Engineer: The target is a phosphoesterase from Synergistota. Its site is an exposed, largely hydrophobic strand edge, flanked by a helix and loops with charged residues.

Target sequence: MSQRLGVIADTHGHADAWEKALKIWGDVEAILHAGDVLKSGIDTGLADLINISSVPVLIAKGNSDFPKDQESLNWPILSPYVMIWWHGKLILLSHGSHFSQVRELALRSRADLVITGHTHVGSLVREGRTWFLNPGGASLPRGRDPASVALIEESIIQIITLDGELLHYEIW

Starting minibinder, 78 residues: SFLDEILEKLRELIKPYRTDPNDLKREIDAIREELKVINEGQSHLIYAHNKEGDVLILIVEKLRGSGEFEVTVIRIPN

Folding the sequences together gives this model.
């Protein structure tokens, strides 16, 4: 059985990004989407791919996720946060458009990991006991790095480009 | 309180998916902090997983008007 989570953000309707991410992740228990999922009002095929997922797709609402997008998805888009208990870890999933509020909540809830998107810039840093992960934008990357996703294993977190190149690797 | 009532319901729903009572206590304490800040009309998702690959998803909504909590239970067998 797999003890891995796929992490993706800011797909903005790009079905090809999702397909590449699936190949990078391989066998995972669930996929965590930090929001900005579809291209609103345009059928790009991404919703169909997400809907046929054999594992749960847990989605935190981003600033570009609208009520009509939910009509296309079988997995709920939830706000303000998604909390995941995973193999003794508390994971907080949020889009992160109000990052200071997310950070404050993570400290109060004693989260082990906070996952955000929004910035389209991959990062993986620790503050005290809490890791802060942004998988990068799966589409429309910002900064110097190409589009990327993350993979969480029991003791390892990685950020990997859609071409399969390792950007970040941390033991957590 | 409405918060105490929903937390007890959530505890009973999650308990079969946990073997260590300290893990359950920690999880419920964290859920309490999350639900304290949820506004009316908002939903919060709680994901629970067991060793056999069965998945419990709990969606907790704070209802408009009353401020009561409602939980939707989704079970995904392996």
């Amino acid at each position: 059985m797999s003890q891995r989570l796929g992490v993706i953000a800011d797909t903005h309707g790009h079905a090809d990004a999702w397909e590449k991410a699936l190949k990078i992740w391989g066998d995972v228990e669930a996929i965590l989407h930090a929001g900005d999922v579809l291209k609103s009002g345009i059928d790009t095929g991404l919703a169909d791919l997400i809907n046929i997922s054999s594992v749960p797709v847990l989605i935190a609402k981003g600033n570009s996720d609208f009520p009509k997008d939910q009509e296309s998805l079988n997995w709920p888009i939830l706000s303000p946060y998604v909390m995941i208990w995973w193999h003794g870890k508390l994971i907080l999933l949020s889009h992160g458009s109000h990052f200071s509020q997310v950070r404050e909540l993570a400290l109060r809830s004693r989260a082990d990991l906070v996952i955000t998107g929004h910035t389209h810039v991959g990062s993986l840093v620790r503050e005290g006991r809490t890791w802060f992960l942004n998988p990068g934008g799966a589409s429309l990357p910002r900064g110097r790095d190409p589009a990327s996703v993350a993979l969480i294993e029991e003791s390892i977190i990685q950020i990997i480009t859609l071409d399969g190149e390792l950007l970040h690797y941390e033991i957590w | 309180s409405f918060l105490d009532e929903i937390l007890e319901k959530l505890r009973e729903l999650i308990k079969p998916y946990r073997t260590d009572p300290n893990d359950l206590k920690r999880e419920i304490d964290a859920i309490r902090e999350e639900l304290k800040v949820i506004n009316e009309g908002q939903s919060h998702l709680i994901y629970a997983h067991n060793k056999e690959g069965d998945v419990l998803i709990l969606i907790v909504e704070k209802l408009r008007g009353s401020g009561e909590f409602e939980v939707t239970v989704i079970r995904i067998p392996n």

How do they meet?

Analyst: Every structure and outcome here reflects a computational prediction rather than a measurement. The binder's first strand pairs with the target's backbone at M83 and W85, while its second helix covers those side chains and reaches target L105 and R108. This design is our first baseline.

Engineer: What do Q42F and L45K, both in the first strand, do?

Analyst: The variant ranks far worse, with no reliable bound arrangement. Binder Q42 originally meets target P80, and L45 sits among target L58, L78 and V82. Burying a lysine there is probably costly, though the mutations aren't separated.

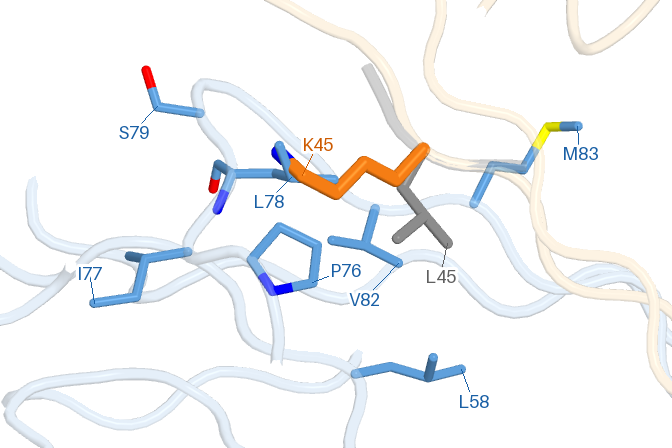
L45K is overlaid on the earlier pose, with the old side chain gray, the new one orange, and target residues including L58, L78 and V82 blue. Here and below, any dashes link polar atoms that lie close in one sampled model; the text follows the consensus of the predictions, so the two can differ.

Engineer: And V37A in the second helix, with H49K in the first strand?

Analyst: Predicted affinity rises, and this becomes the baseline. Lysine keeps histidine's contact with target E29 and adds a salt bridge, a plausible source of the gain. Binder position 37 only grazes the target before and after.

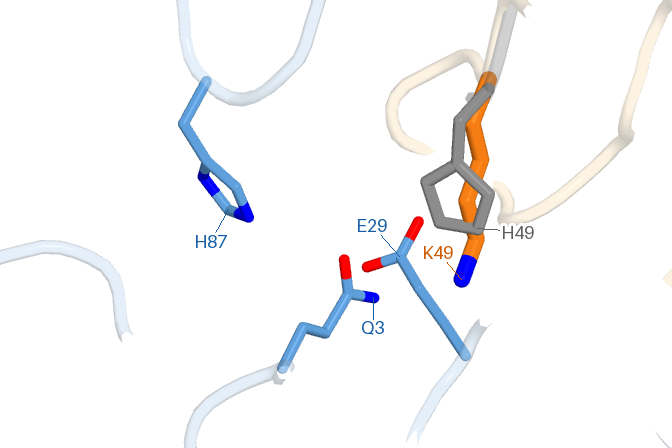
H49K is shown beside target Q3, E29 and H87.

Engineer: What about Q42M alone?

Analyst: It ranks worse. Either side chain rests against target P80, but binder Y47 loses a hydrogen bond to target E29, and helix contacts with target M83 and S109 disappear. The local contact doesn't explain the drop.

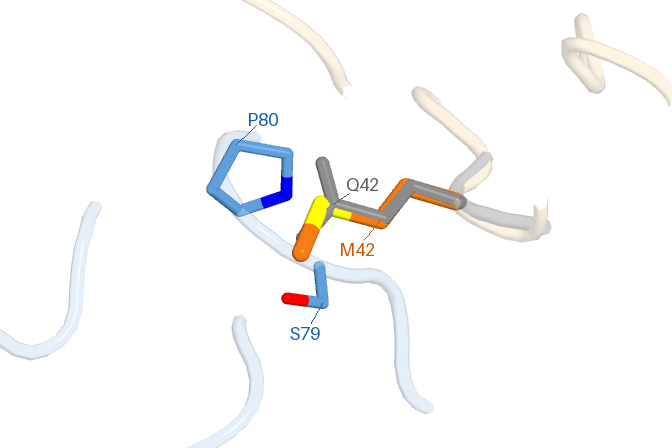
Q42M is shown with target S79 and P80.

Engineer: Suppose we combine R18V in a loop with H44L and L45M in the first strand.

Analyst: That is expected to be a much stronger binder, and all three carry forward. Binder V18 still touches target W85, and L44 stays against target Y81 without histidine's hydrogen bond. M45 keeps target L58 and V82, trades L78 for P76, and adds backbone pairing with Y81. A better-seated strand may be the reason, but no single mutation can take credit.

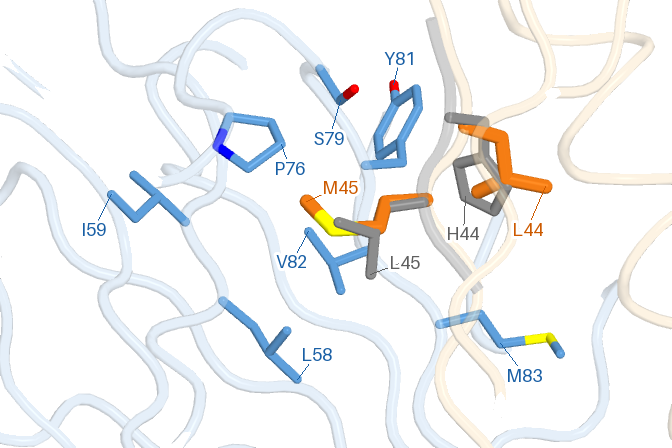
L45M and H44L appear among target L58, P76, Y81, V82 and M83.

Engineer: How about E34I in the helix, plus I46L and Y47L in the strand?

Analyst: Predicted binding is essentially unchanged, so the baseline stays. Binder I34 adds contact with target Y81, and L46 settles against target M83. However, hydrogen bonds to target S109 and E29 go, along with tyrosine's contact with target I84. The gains and losses may cancel.

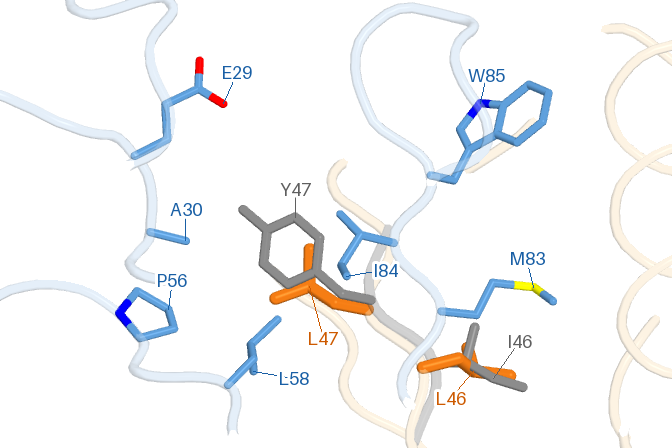
Y47L and I46L are drawn with target E29, L58, M83 and I84.

Engineer: What if D23V and E27I replace two helix acids?

Analyst: Predicted affinity falls sharply. Both positions still touch target W85, but I27 exchanges target M83 for L90. Binder I31 also leaves M83, and R26 loses its salt bridge to target D112, suggesting that the helix sits less favorably.

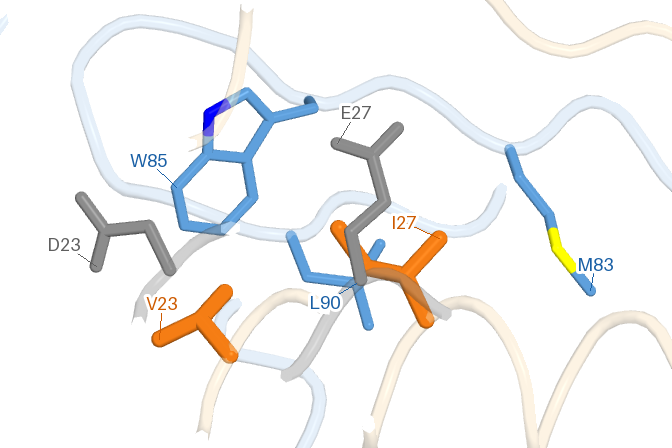
E27I and D23V are shown near target M83, W85 and L90.

Engineer: And E27F by itself?

Analyst: It ranks better and joins the baseline. Phenylalanine retains glutamate's contacts with target M83 and W85 and also reaches L90. A nonpolar side chain likely suits this hydrophobic patch better than a charge does.

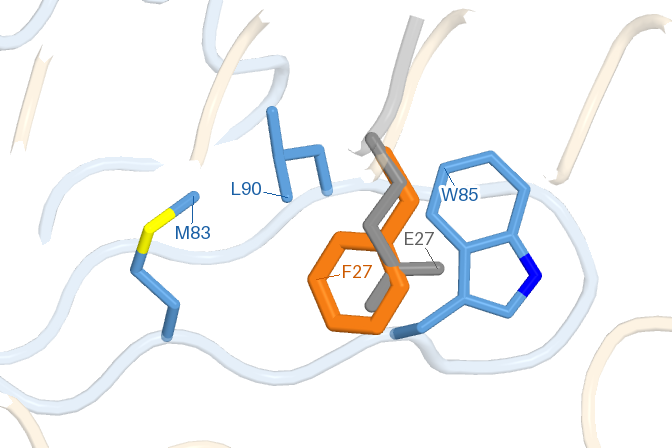
E27F is drawn with target M83, W85 and L90.

Engineer: What does A37P do at the end of that helix?

Analyst: The ranking hardly moves, so alanine stays. In the baseline it touches target L105, whereas proline makes no lasting contact. That contact seems dispensable, and the helix end may accommodate proline.

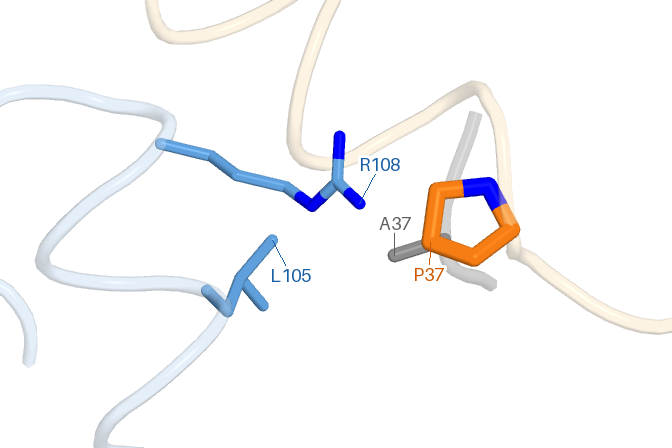
A37P appears beside target L105 and R108.

Engineer: How does A37M fare with L44I?

Analyst: Predicted binding is reduced. Methionine only brushes target L105 and R108, and isoleucine loosens leucine's contact with target Y81 and M83. Either shape could be the poorer fit.

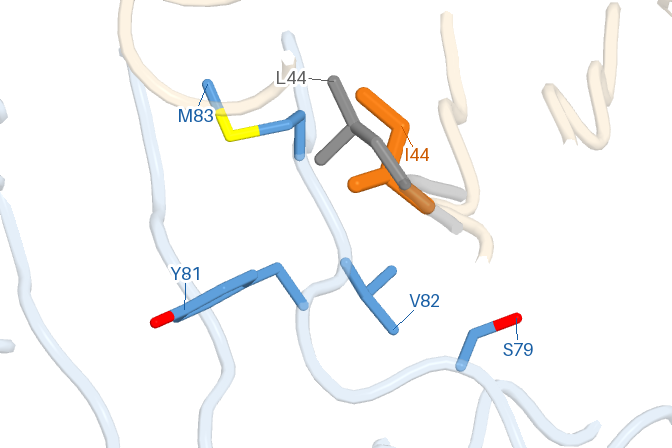
L44I is shown with target S79, Y81, V82 and M83.

Engineer: Take F27L, A37G and M45L together.

Analyst: This variant ranks far worse. Binder L27 keeps target W85 but loses M83 and L90, G37 leaves target L105, and L45 touches target L78 instead of P76. With helix and strand both altered, the cause is unclear.

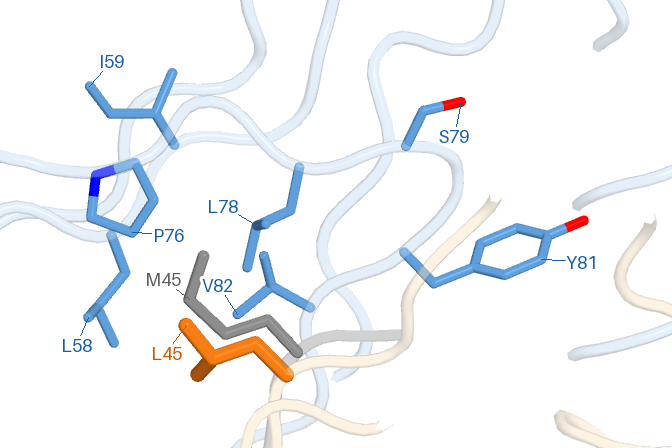
M45L is drawn among target L58, P76, L78 and V82.

Engineer: What about R26K and K36E in the helix, with M45T?

Analyst: A weaker binder is expected. Binder K26 preserves the salt bridge to target D112, and position 36 stays clear of the target. T45 keeps the backbone pairing and hydrogen-bonds to target S79, but gives up L58 and P76. That lost hydrophobic reach is the likeliest cause.

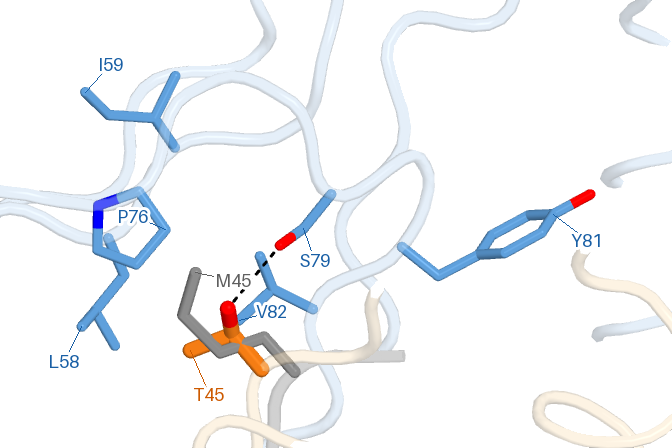
M45T appears with target L58, P76, S79 and V82.

Engineer: And F27L with A37G, leaving M45 in place?

Analyst: Predicted affinity drops steeply, so a large loss doesn't require M45L. Binder L27 touches target M83 and W85 but misses L90. G37 again leaves target L105, and binder E34 loses its hydrogen bond to target S109.

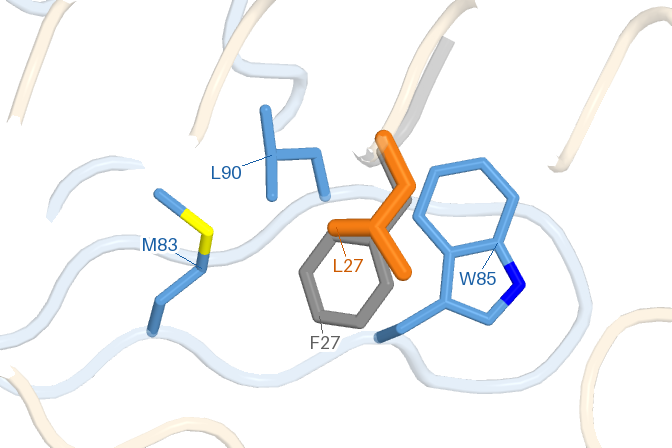
F27L is shown against target M83, W85 and L90.

Engineer: What happens with E33D in the helix and S43R in the strand?

Analyst: They are predicted to destabilize the complex greatly. The shorter aspartate keeps the salt bridge to target R108 but no longer nestles against R108 and S109. Arginine replaces serine's hydrogen bond to target S79 with a contact to L78. Either change could contribute.

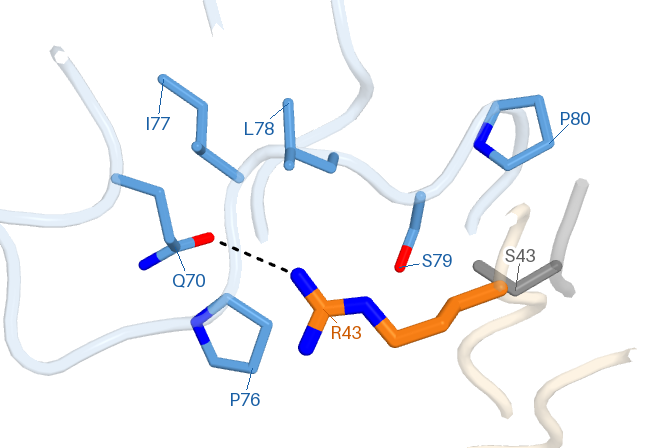
S43R is drawn near target L78, S79 and P80.

Engineer: What does F27L do alone?

Analyst: It ranks about level, and the baseline keeps phenylalanine. Leucine holds only target W85, losing M83 and L90 at little apparent cost. This implicates A37G in the earlier drops, at least alongside F27L. Yet proline there also loses target L105 and is tolerated, so the contacts don't explain glycine's effect.

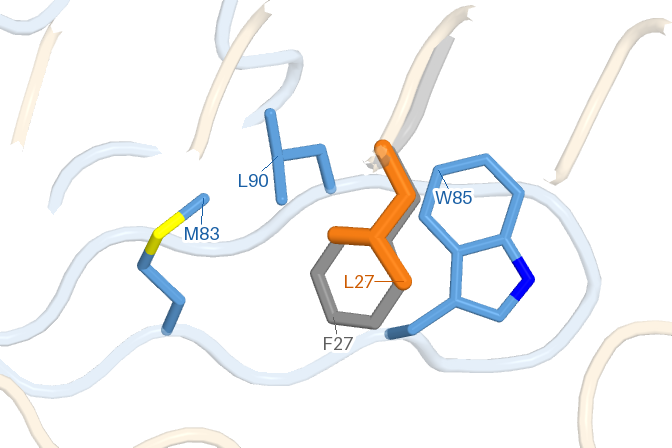
F27L appears beside target M83, W85 and L90.

Engineer: How about A30G, in the middle of the helix?

Analyst: Predicted binding is about the same, and alanine is retained. Its methyl group meets target L90 and S109, which glycine merely skims, so those contacts seem to contribute little.

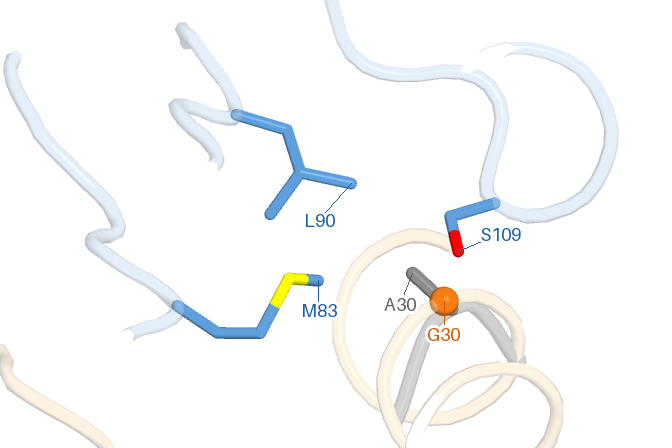
A30G is shown with target M83, L90 and S109.

Engineer: And I46M in the first strand?

Analyst: Predicted affinity holds steady, leaving the baseline as it is. Both side chains only graze target M83, consistent with a peripheral position.

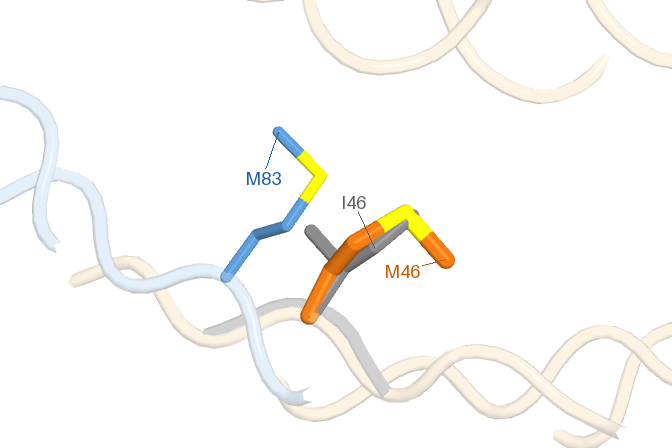
I46M is drawn next to target M83.

Engineer: What about D23W and A30I in the helix?

Analyst: The variant is expected to bind much more weakly. Binder W23 still meets target W85, and I30 trades target L90 for M83. Between them, binder R26 loses its contact with W85, its hydrogen bond to target R110's backbone and its salt bridge to D112. The added bulk may displace it, or aspartate may normally help position it.

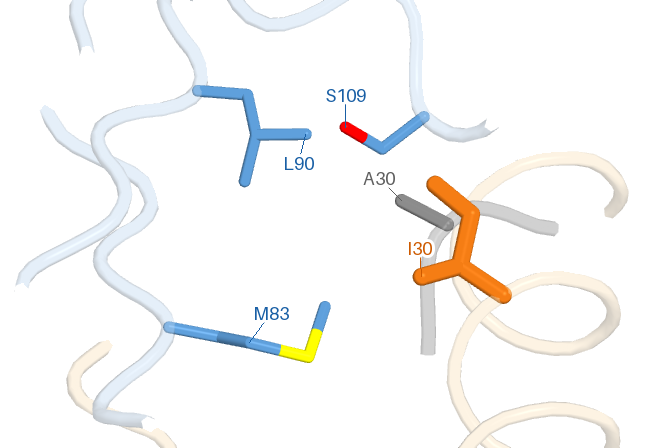
A30I appears with target M83, L90 and S109.

Engineer: And M45I alone?

Analyst: It ranks worse. Isoleucine keeps target P76 and V82 and adds S79, but loses L58 and the backbone bond to Y81. Like threonine, it branches next to the backbone and probably lacks the reach this pocket favors.

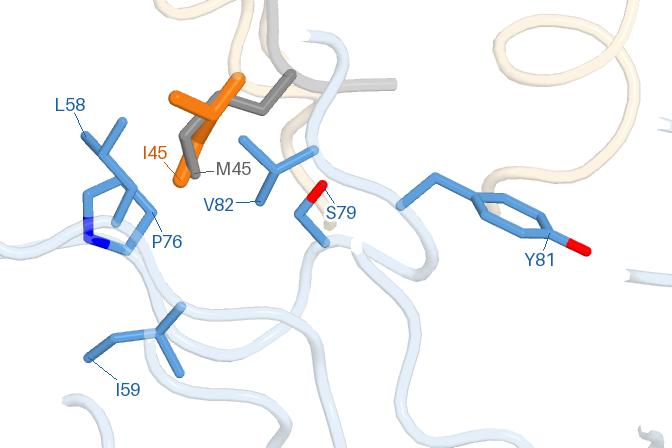
M45I is shown among target L58, P76, Y81 and V82.

Engineer: Which design ranks best overall?

Analyst: The one carrying R18V, E27F, V37A, H44L, L45M and H49K. It ranks far better than the start, with a confidently predicted interface.

Its sequence: SFLDEILEKLRELIKPYVTDPNDLKRFIDAIREELKAINEGQSLMIYAKNKEGDVLILIVEKLRGSGEFEVTVIRIPN

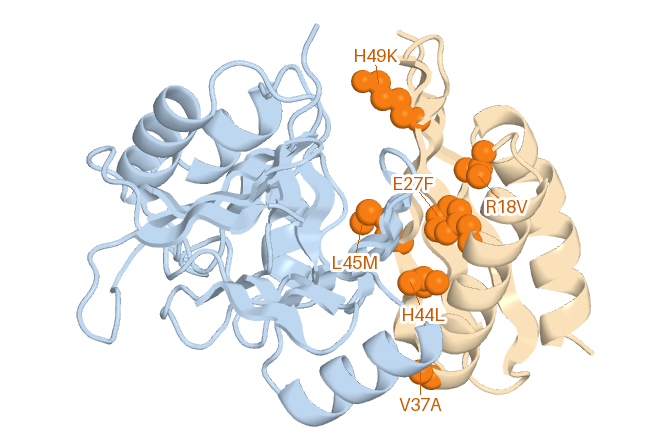
The whole final complex is shown with the target pale blue, the binder pale orange, and side chains that differ from the start as orange spheres.

Engineer: So what does this target want from a binder?

Analyst: The predictions favor a strand paired with the backbone of target Y81, M83 and W85. Along it, binder position 45 suits a long hydrophobic side chain reaching target L58, P76 and V82. Methionine outranks isoleucine, though its advantage over leucine is never isolated. Glutamine outranks methionine at 42. Leucine at 44, serine at 43 and a lysine at 49 facing target E29 have support only from combined mutations.

On the helix, the predictions favor phenylalanine or leucine at 27 over target W85, with binder R26 and E33 forming salt bridges to target D112 and R108. Binder position 46 tolerates other hydrophobic residues, and 30 accepts alanine or glycine. The patterns to avoid are charged or beta-branched residues at 45, glycine at 37 at least alongside L27, and hydrophobic replacements around 23 that cost R26 its salt bridge.